# Side-chain variants of a minibinder against YaaA

A binder at this site must cover exposed aromatic and aliphatic side chains while accommodating the polar and acidic groups around them. Burying a nonpolar surface is generally favorable, but polar groups that lose their water need new partners. The target is the S4 domain-containing protein YaaA from Bacilli. Nothing here is measured in a laboratory: all structures and outcomes are computed predictions.

Target sequence: MKNIVNIDAEFITLGQLLKHVNLISSGGMAKWFLSEYVVYVDNEKEDRRGRKLFPSTMIDIPGEGTFFIQSTKSDKEEAEQDNSESEA

Starting binder, 92 residues: SMSFKEVLEEILKEVEEIKKNPKEKNMKKHLEKIKELLEKKMSESEESSEDFKKAKSLGFFAKILLKLDEKKIAEGIDEFEKLVKKALKEEQ

Predicted structure:
């Protein structure tokens, strides 16, 4: 199960990710979540809600899914070189 | 079926019962009821709806609290109550 998380900022924290995917409803809840549930950040166990998650980071939450951080600043459909005018 | 507002109001009644008798067995009894109410609301709601999303996160918190000891449940129930009240205010 793959889920793309698009962010406008340079990073989000693990606590912010948990809130974004509706596993917690506040940052204060993140501490409670991480004390009882295992989370992997790039295949490493992580229990700190302040862990910074940059674009290209993979987060695995067993039983809930795998999440991938992508930047909305990095437009994958950025304008192609416009070659149509130079074709003659 | 109960509206999400009615579910949240019922949950606050359960939280009050927890606070009146903060013994582990009593708190877990009421937390099980809270979990069941939220899970039922999730099953009745579209996954994309705000009701589903809010019920899911509150339900997860209830499941977390159910795994804790008496002291930690007492600490976490205050945060849980704040979140329920916030959600209820949004239903006004």
């Amino acid at each position: 199960m793959k889920n793309i998380v698009n962010i406008d900022a340079e990073f989000i924290t693990l606590g912010q990710l948990l809130k974004h995917v509706n596993l917690i409803s506040s940052g204060g809840m993140a501490k409670w979540f991480l004390s009882e549930y295992v989370v992997y950040v790039d295949n490493e166990k992580e229990d700190r809600r302040g862990r910074k998650l940059f674009p290209s980071t993979m987060i695995d939450i067993p039983g809930e899914g795998t999440f991938f951080i992508q930047s909305t600043k990095s437009d994958k459909e950025e304008a192609e070189q416009d070659n149509s005018e130079s074709e003659a | 079926s109960m509206s999400f507002k009615e579910v949240l109001e019922e949950i606050l009644k359960e939280v009050e019962e927890i606070k009146k008798n903060p013994k582990e067995k009593n708190m877990k009894k009421h937390l099980e009821k809270i979990k069941e109410l939220l899970e039922k609301k999730m099953s009745e709601s579209e996954e994309s709806s705000e009701d589903f999303k809010k019920a899911k996160s509150l339900g997860f918190f209830a499941k977390i609290l159910l795994k804790l000891d008496e002291k930690k449940i007492a600490e976490g129930i205050d945060e849980f109550e704040k979140l329920v009240k916030k959600a209820l205010k949004e239903e006004q």

Binder helix 3 makes most of the starting contacts. Its F60, F61 and I64 lie against a patch formed by target L23, M29, W32, F33 and Y37. Toward one end, binder K53 and S57 meet the target loop spanning N22 to S25. Toward the other, binder K67 and L68 meet target E36. Each step mutates the running best, which is initially the starting binder.

## Step 1: I64V/E75F

For I64V/E75F, predicted binding to the target is lower. Binder I64 sits against target W32, F33, E36 and Y37, while E75 on helix 4 touches target W32. Valine shortens the first side chain, and phenylalanine replaces the second with a bulky ring. The variant cannot be placed reliably on the target, and neither mutation can be blamed individually. Both are dropped.

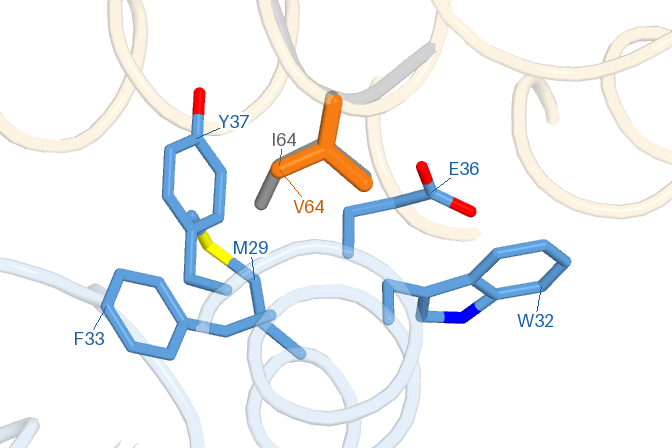
I64V overlaid on the earlier pose, with the old side chain gray, the new one orange, and target M29, W32, F33, E36 and Y37 blue. Throughout, dashed lines are the polar contacts of just the one model drawn; a bond that most other predictions lack is treated as absent in the text.

## Step 2: G76Y

With G76Y introduced, the predicted affinity falls. G76 on binder helix 4 only grazes target W32. Tyrosine may be too large for the space between them, although the variant has no dependable bound structure to support that reading. Glycine stays.

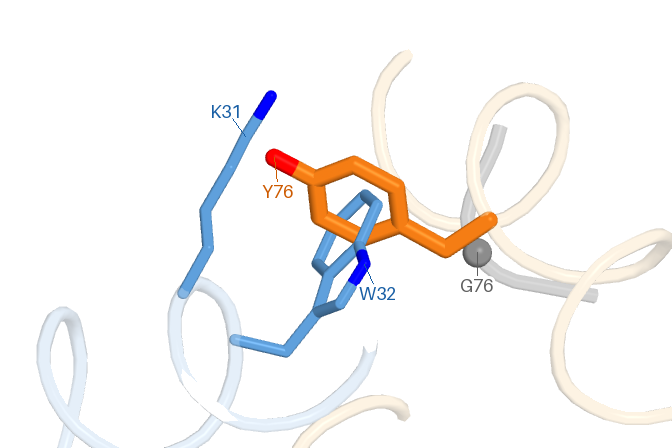
G76Y overlaid on the earlier pose, beside target K31 and W32.

## Step 3: S57D

The binder with S57D is predicted to be a weaker hit than the running best. S57 on helix 3 rests against target I24 and S25. The variant's placement is uncertain, but pressing a carboxylate against this loop could cost hydration without supplying a positive partner. Serine is retained.

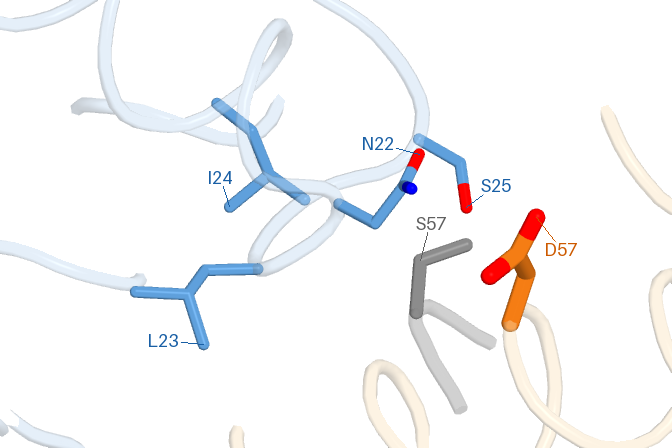
S57D beside target N22, L23, I24 and S25.

## Step 4: F60M

For F60M, predicted binding is much higher. F60 on binder helix 3 contacts target L23, F33, Y37 and E64. Methionine keeps these neighbors and also reaches target M29, suggesting that a flexible nonpolar chain fits this surface better than a rigid ring.

Elsewhere, binder S57 gains a backbone-to-backbone hydrogen bond with target N22, binder K67 settles against target Y37, and binder E75 leaves target W32. The F60M variant becomes the running best.

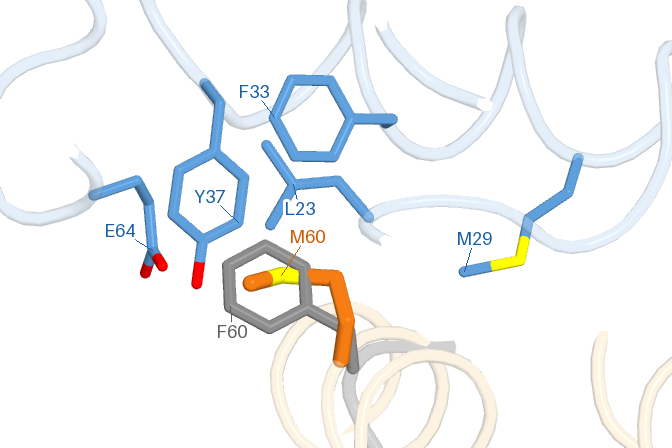
F60M among target L23, M29, F33, Y37 and E64.

## Step 5: E79Q

With E79Q introduced, the modelled affinity drops. In the running best, E79 on helix 4 hydrogen-bonds to target W32, and glutamine does the same. The contacts therefore do not explain the loss, though a neutral amide is generally a weaker acceptor than a carboxylate. Glutamate stays.

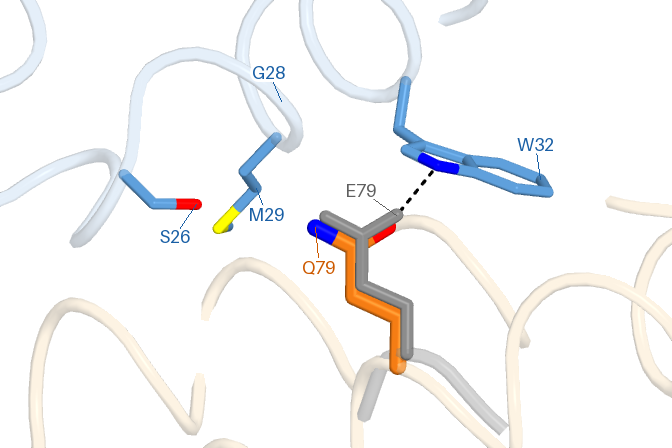
E79Q near target S26, G28, M29 and W32.

## Step 6: K56M

The K56M binder is a weaker predicted hit than the running best. K56 on helix 3 lies against target N22 and hydrogen-bonds to the backbone of target V21. Methionine preserves the packing but has no amino group to donate that bond, which probably accounts for the decline. The mutation is not kept.

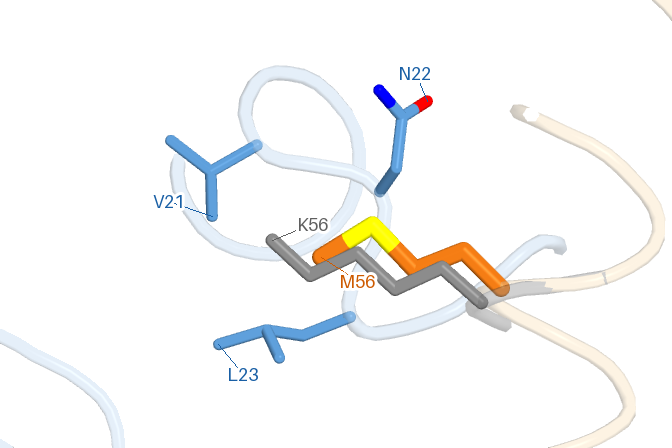
K56M beside target V21, N22 and L23.

## Step 7: K56M/K67H

For K56M/K67H, computed binding is much lower. Binder M56 again lacks the hydrogen bond and now only brushes target V21 and N22. Farther along helix 3, H67 keeps lysine's contact with target E36 but not with Y37.

Binder S57 also loses its backbone bond to target N22, although binder E75 regains target W32. The loss exceeds that for K56M alone, suggesting that histidine adds a cost in this background. Neither mutation is kept.

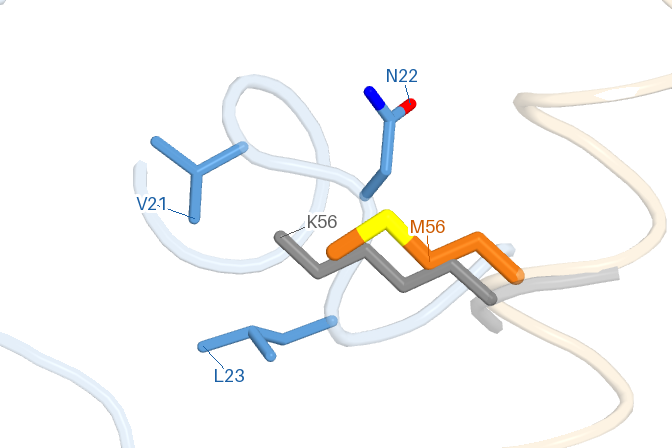
The K56M site of K56M/K67H, with target V21, N22 and L23.

## Step 8: E79S

With E79S introduced, the expected affinity declines. The hydrogen bond from binder E79 to target W32 disappears, and the short serine finds no stable contact. Together with E79Q, this suggests that the position benefits from a charged acceptor on a long side chain. The running best is unchanged.

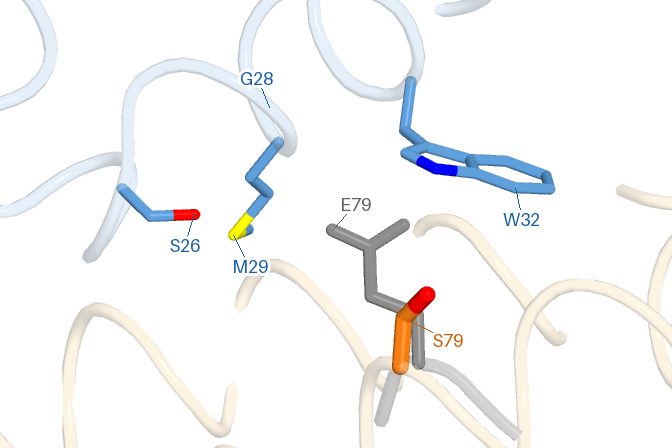
E79S near target S26, G28, M29 and W32.

## Step 9: K53L/K67A

The binder with K53L/K67A is predicted to be a far weaker hit than the running best. On helix 3, L53 touches target N22 as lysine does, whereas A67 gives up target Y37 and scarcely reaches E36. The backbone bond between binder S57 and target N22 is also lost.

New contacts from binder E75 to target W32, and from binder E79 to target S26 and G28, evidently do not compensate. Lost reach at position 67 is a plausible cause, but it is not isolated. Both lysines stay.

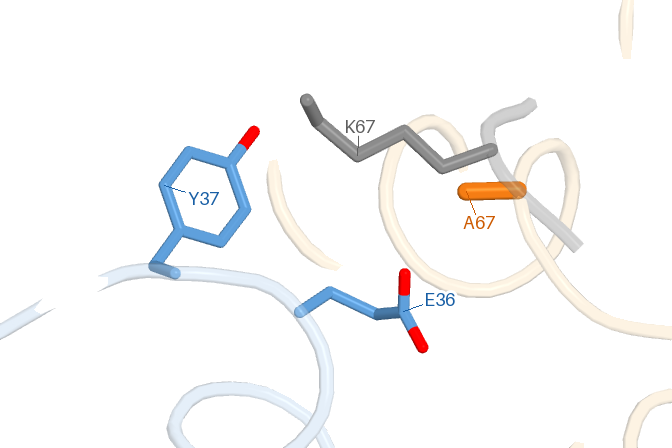
The K67A site, with target E36 and Y37.

## Step 10: K53R

For K53R, predicted binding is lower. Arginine preserves both the positive charge of binder K53 and its packing against target N22, so the contacts offer no explanation. Lysine is retained.

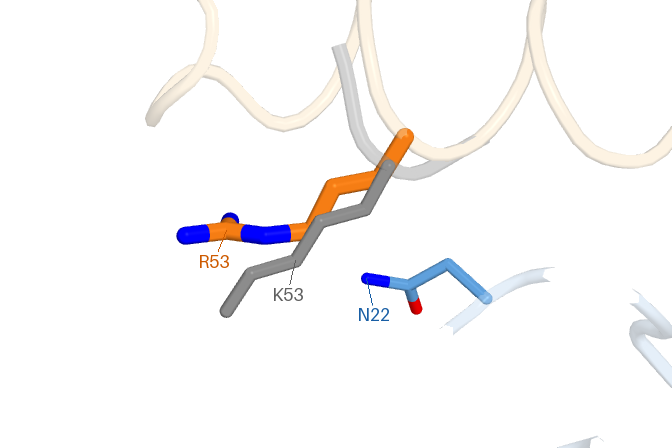
K53R beside target N22.

## Step 11: L68E

With L68E introduced, the computed affinity falls. L68, in the binder loop after helix 3, lies against target W32 and E36. Glutamate still touches the tryptophan but brings a negative charge close to target E36, where repulsion is likely. Binder L65, K72 and E75 gain contact with target W32, while binder K67 loses target Y37. Leucine stays.

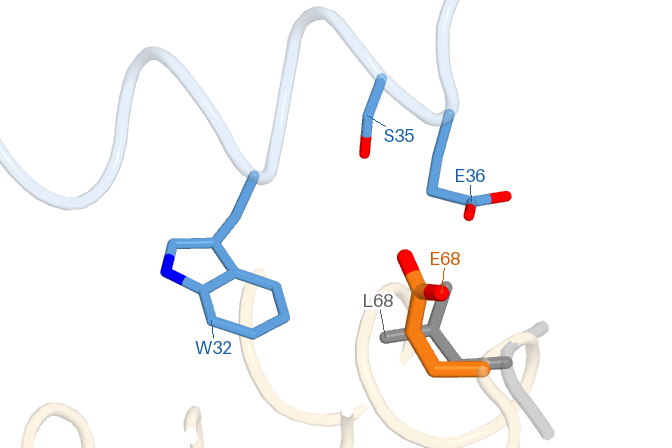
L68E beside target W32, S35 and E36.

## Step 12: S57T/K63F

The S57T/K63F binder is a weaker predicted hit than the running best. On helix 3, T57 contacts target N22, L23 and I24, giving up serine's backbone bond to N22 and its contact with S25. F63 leans on target Y37 in place of lysine's salt bridge to target E64.

Binder K53 and E79 gain hydrogen bonds to target N22 and S26, respectively, but binder M60 loses target L23 and E64, and binder K67 loses target Y37. Either threonine's branching or the missing charge could be responsible. Both mutations are dropped.

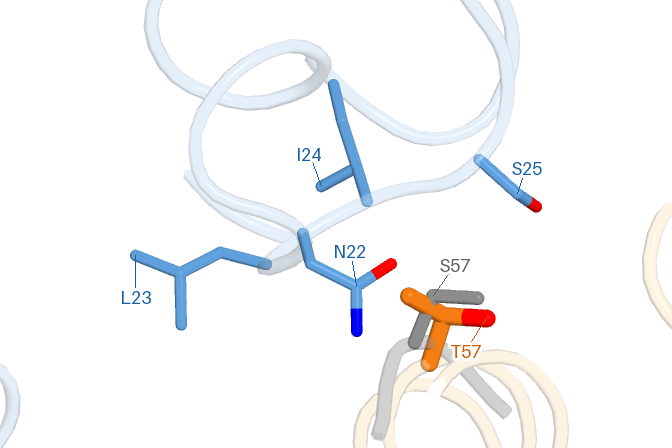
The S57T site, with target N22, L23, I24 and S25.

## Step 13: F61L

For F61L, modelled binding is much lower. Both side chains reach target M29 and W32 from helix 3, but with leucine, binder M60 loses target M29 and binder K67 loses target Y37. The broad aromatic face may suit methionine and tryptophan better and help seat the rest of the helix. Phenylalanine stays.

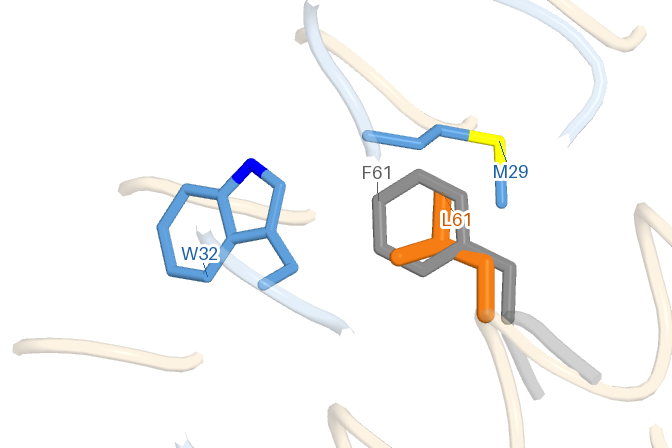
F61L against target M29 and W32.

## Step 14: K56S

With K56S introduced, the predicted affinity falls sharply. Serine lacks lysine's hydrogen bond to the target V21 backbone and hardly meets target N22. Binder S57 loses its backbone bond to target N22, and binder K67 loses target Y37. Comparison with the milder K56M result suggests that both lysine's length and its amino group contribute. The mutation is not kept.

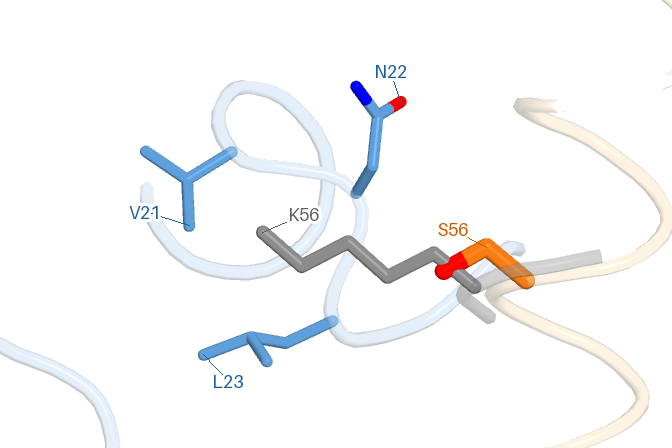
K56S beside target V21, N22 and L23.

## Step 15: K63A/G76S

The binder with K63A/G76S is computed to be a far weaker hit than the running best. Alanine removes the charge that pairs binder K63 with target E64, and serine adds a hydroxyl where binder G76 skims target W32. Either could be costly, but no reliable pose emerges and their effects cannot be separated. Neither is carried forward.

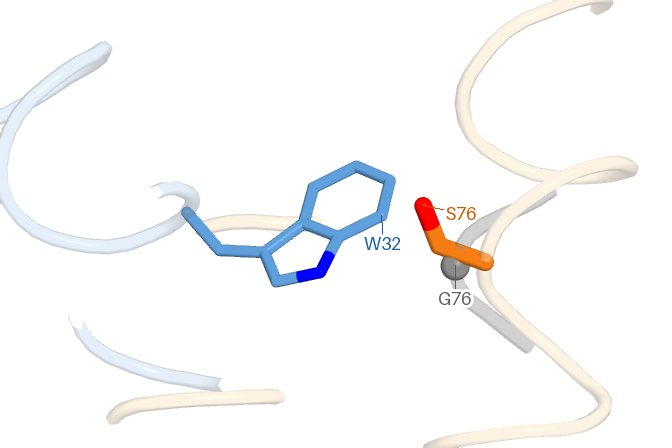
G76S overlaid on the earlier pose, beside target W32.

## Step 16: K63R/G76A

For K63R/G76A, predicted binding is higher. Binder R63 maintains the salt bridge to target E64, while the methyl group of binder A76 turns a marginal approach to target W32 into packing. Binder K72 and E75 also gain contact with that tryptophan, and binder E79 hydrogen-bonds to target S26, although binder S57 loses target S25.

Alanine may fill a small gap and stabilize helix 4, and arginine may offer better geometry for ion pairing. Neither is tested alone, so the credit belongs to the pair. The running best becomes F60M/K63R/G76A.

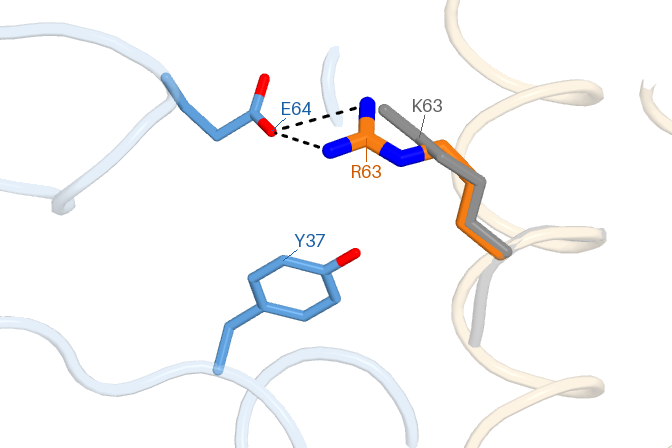
The K63R site, with target Y37 and E64.

## Step 17: L68Q

With L68Q introduced, the expected affinity drops steeply. Glutamine still touches target W32 and replaces leucine's packing on target E36 with a hydrogen bond. However, binder M60, K67 and E75 lose contact with target E64, Y37 and W32, respectively. Since neutral glutamine and charged glutamate both fare poorly, this loop position appears to need nonpolar character. Leucine is retained.

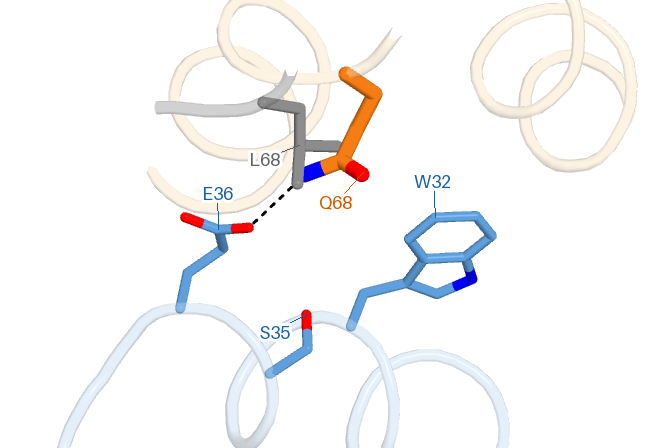
L68Q beside target W32, S35 and E36.

## Step 18: L83D

The binder with L83D is predicted to be a stronger hit than the running best. L83 on helix 4 makes only glancing contact with target S25, S26 and M29. Aspartate hydrogen-bonds to both serines and rests against S25, probably suiting this polar loop better than a hydrocarbon does.

Binder S57 also gains packing against target N22 and S25. Binder K86 comes close to the similarly charged target K19, but any repulsion appears to be outweighed. L83D is carried forward.

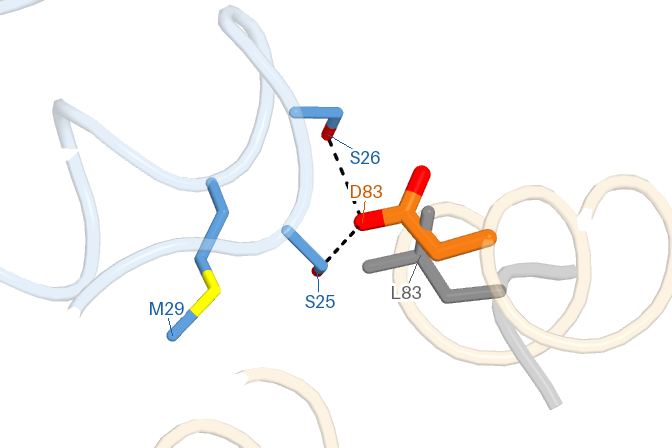
L83D beside target S25, S26 and M29.

## F60M/K63R/G76A/L83D

The best design in the series combines these mutations and is predicted to bind far better than the starting binder, with a confidently modelled interface.

Final sequence: SMSFKEVLEEILKEVEEIKKNPKEKNMKKHLEKIKELLEKKMSESEESSEDFKKAKSLGMFARILLKLDEKKIAEAIDEFEKDVKKALKEEQ

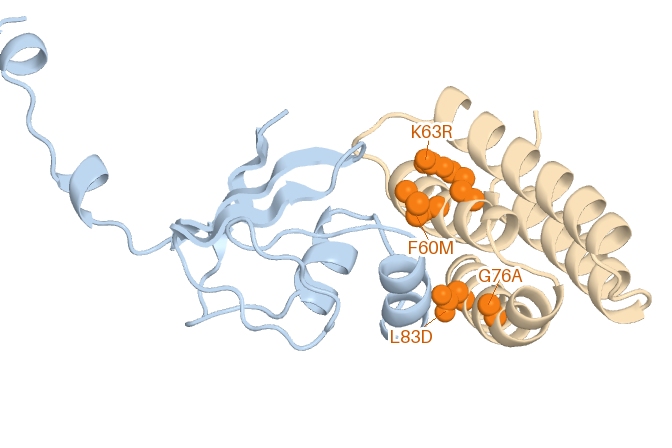
The whole final complex, with the target pale blue, the binder pale orange, and the F60M, K63R, G76A and L83D side chains as orange spheres.

## What the predictions favor at this site

The predictions favor a nonpolar center over target L23, M29, W32, F33 and Y37. On the binder, this means flexible methionine at 60, an aromatic ring at 61 and leucine at 68. Isoleucine at 64 and a small alanine at 76 complete the surface, though the evidence for each comes from paired mutations.

Around that center, they favor polar partners with suitable reach: binder D83 for target S25 and S26, a positive residue at binder 63 for target E64, and glutamate at binder 79 near target G28 and W32. Serine is preferred at binder 57, and lysine at 53, 56 and probably 67. Binder K56 is not among the final contacts, but both replacements weaken predicted binding in an earlier design.

The binder changes to avoid are a bulky ring at 76, aspartate at 57, polar residues at 68, loss of the ring at 61 and shortening of the basic side chains along helix 3. A new hydrogen bond is not sufficient by itself: it accompanies a predicted gain at the target's serine loop, but a large predicted loss where it replaces leucine packing beside target W32.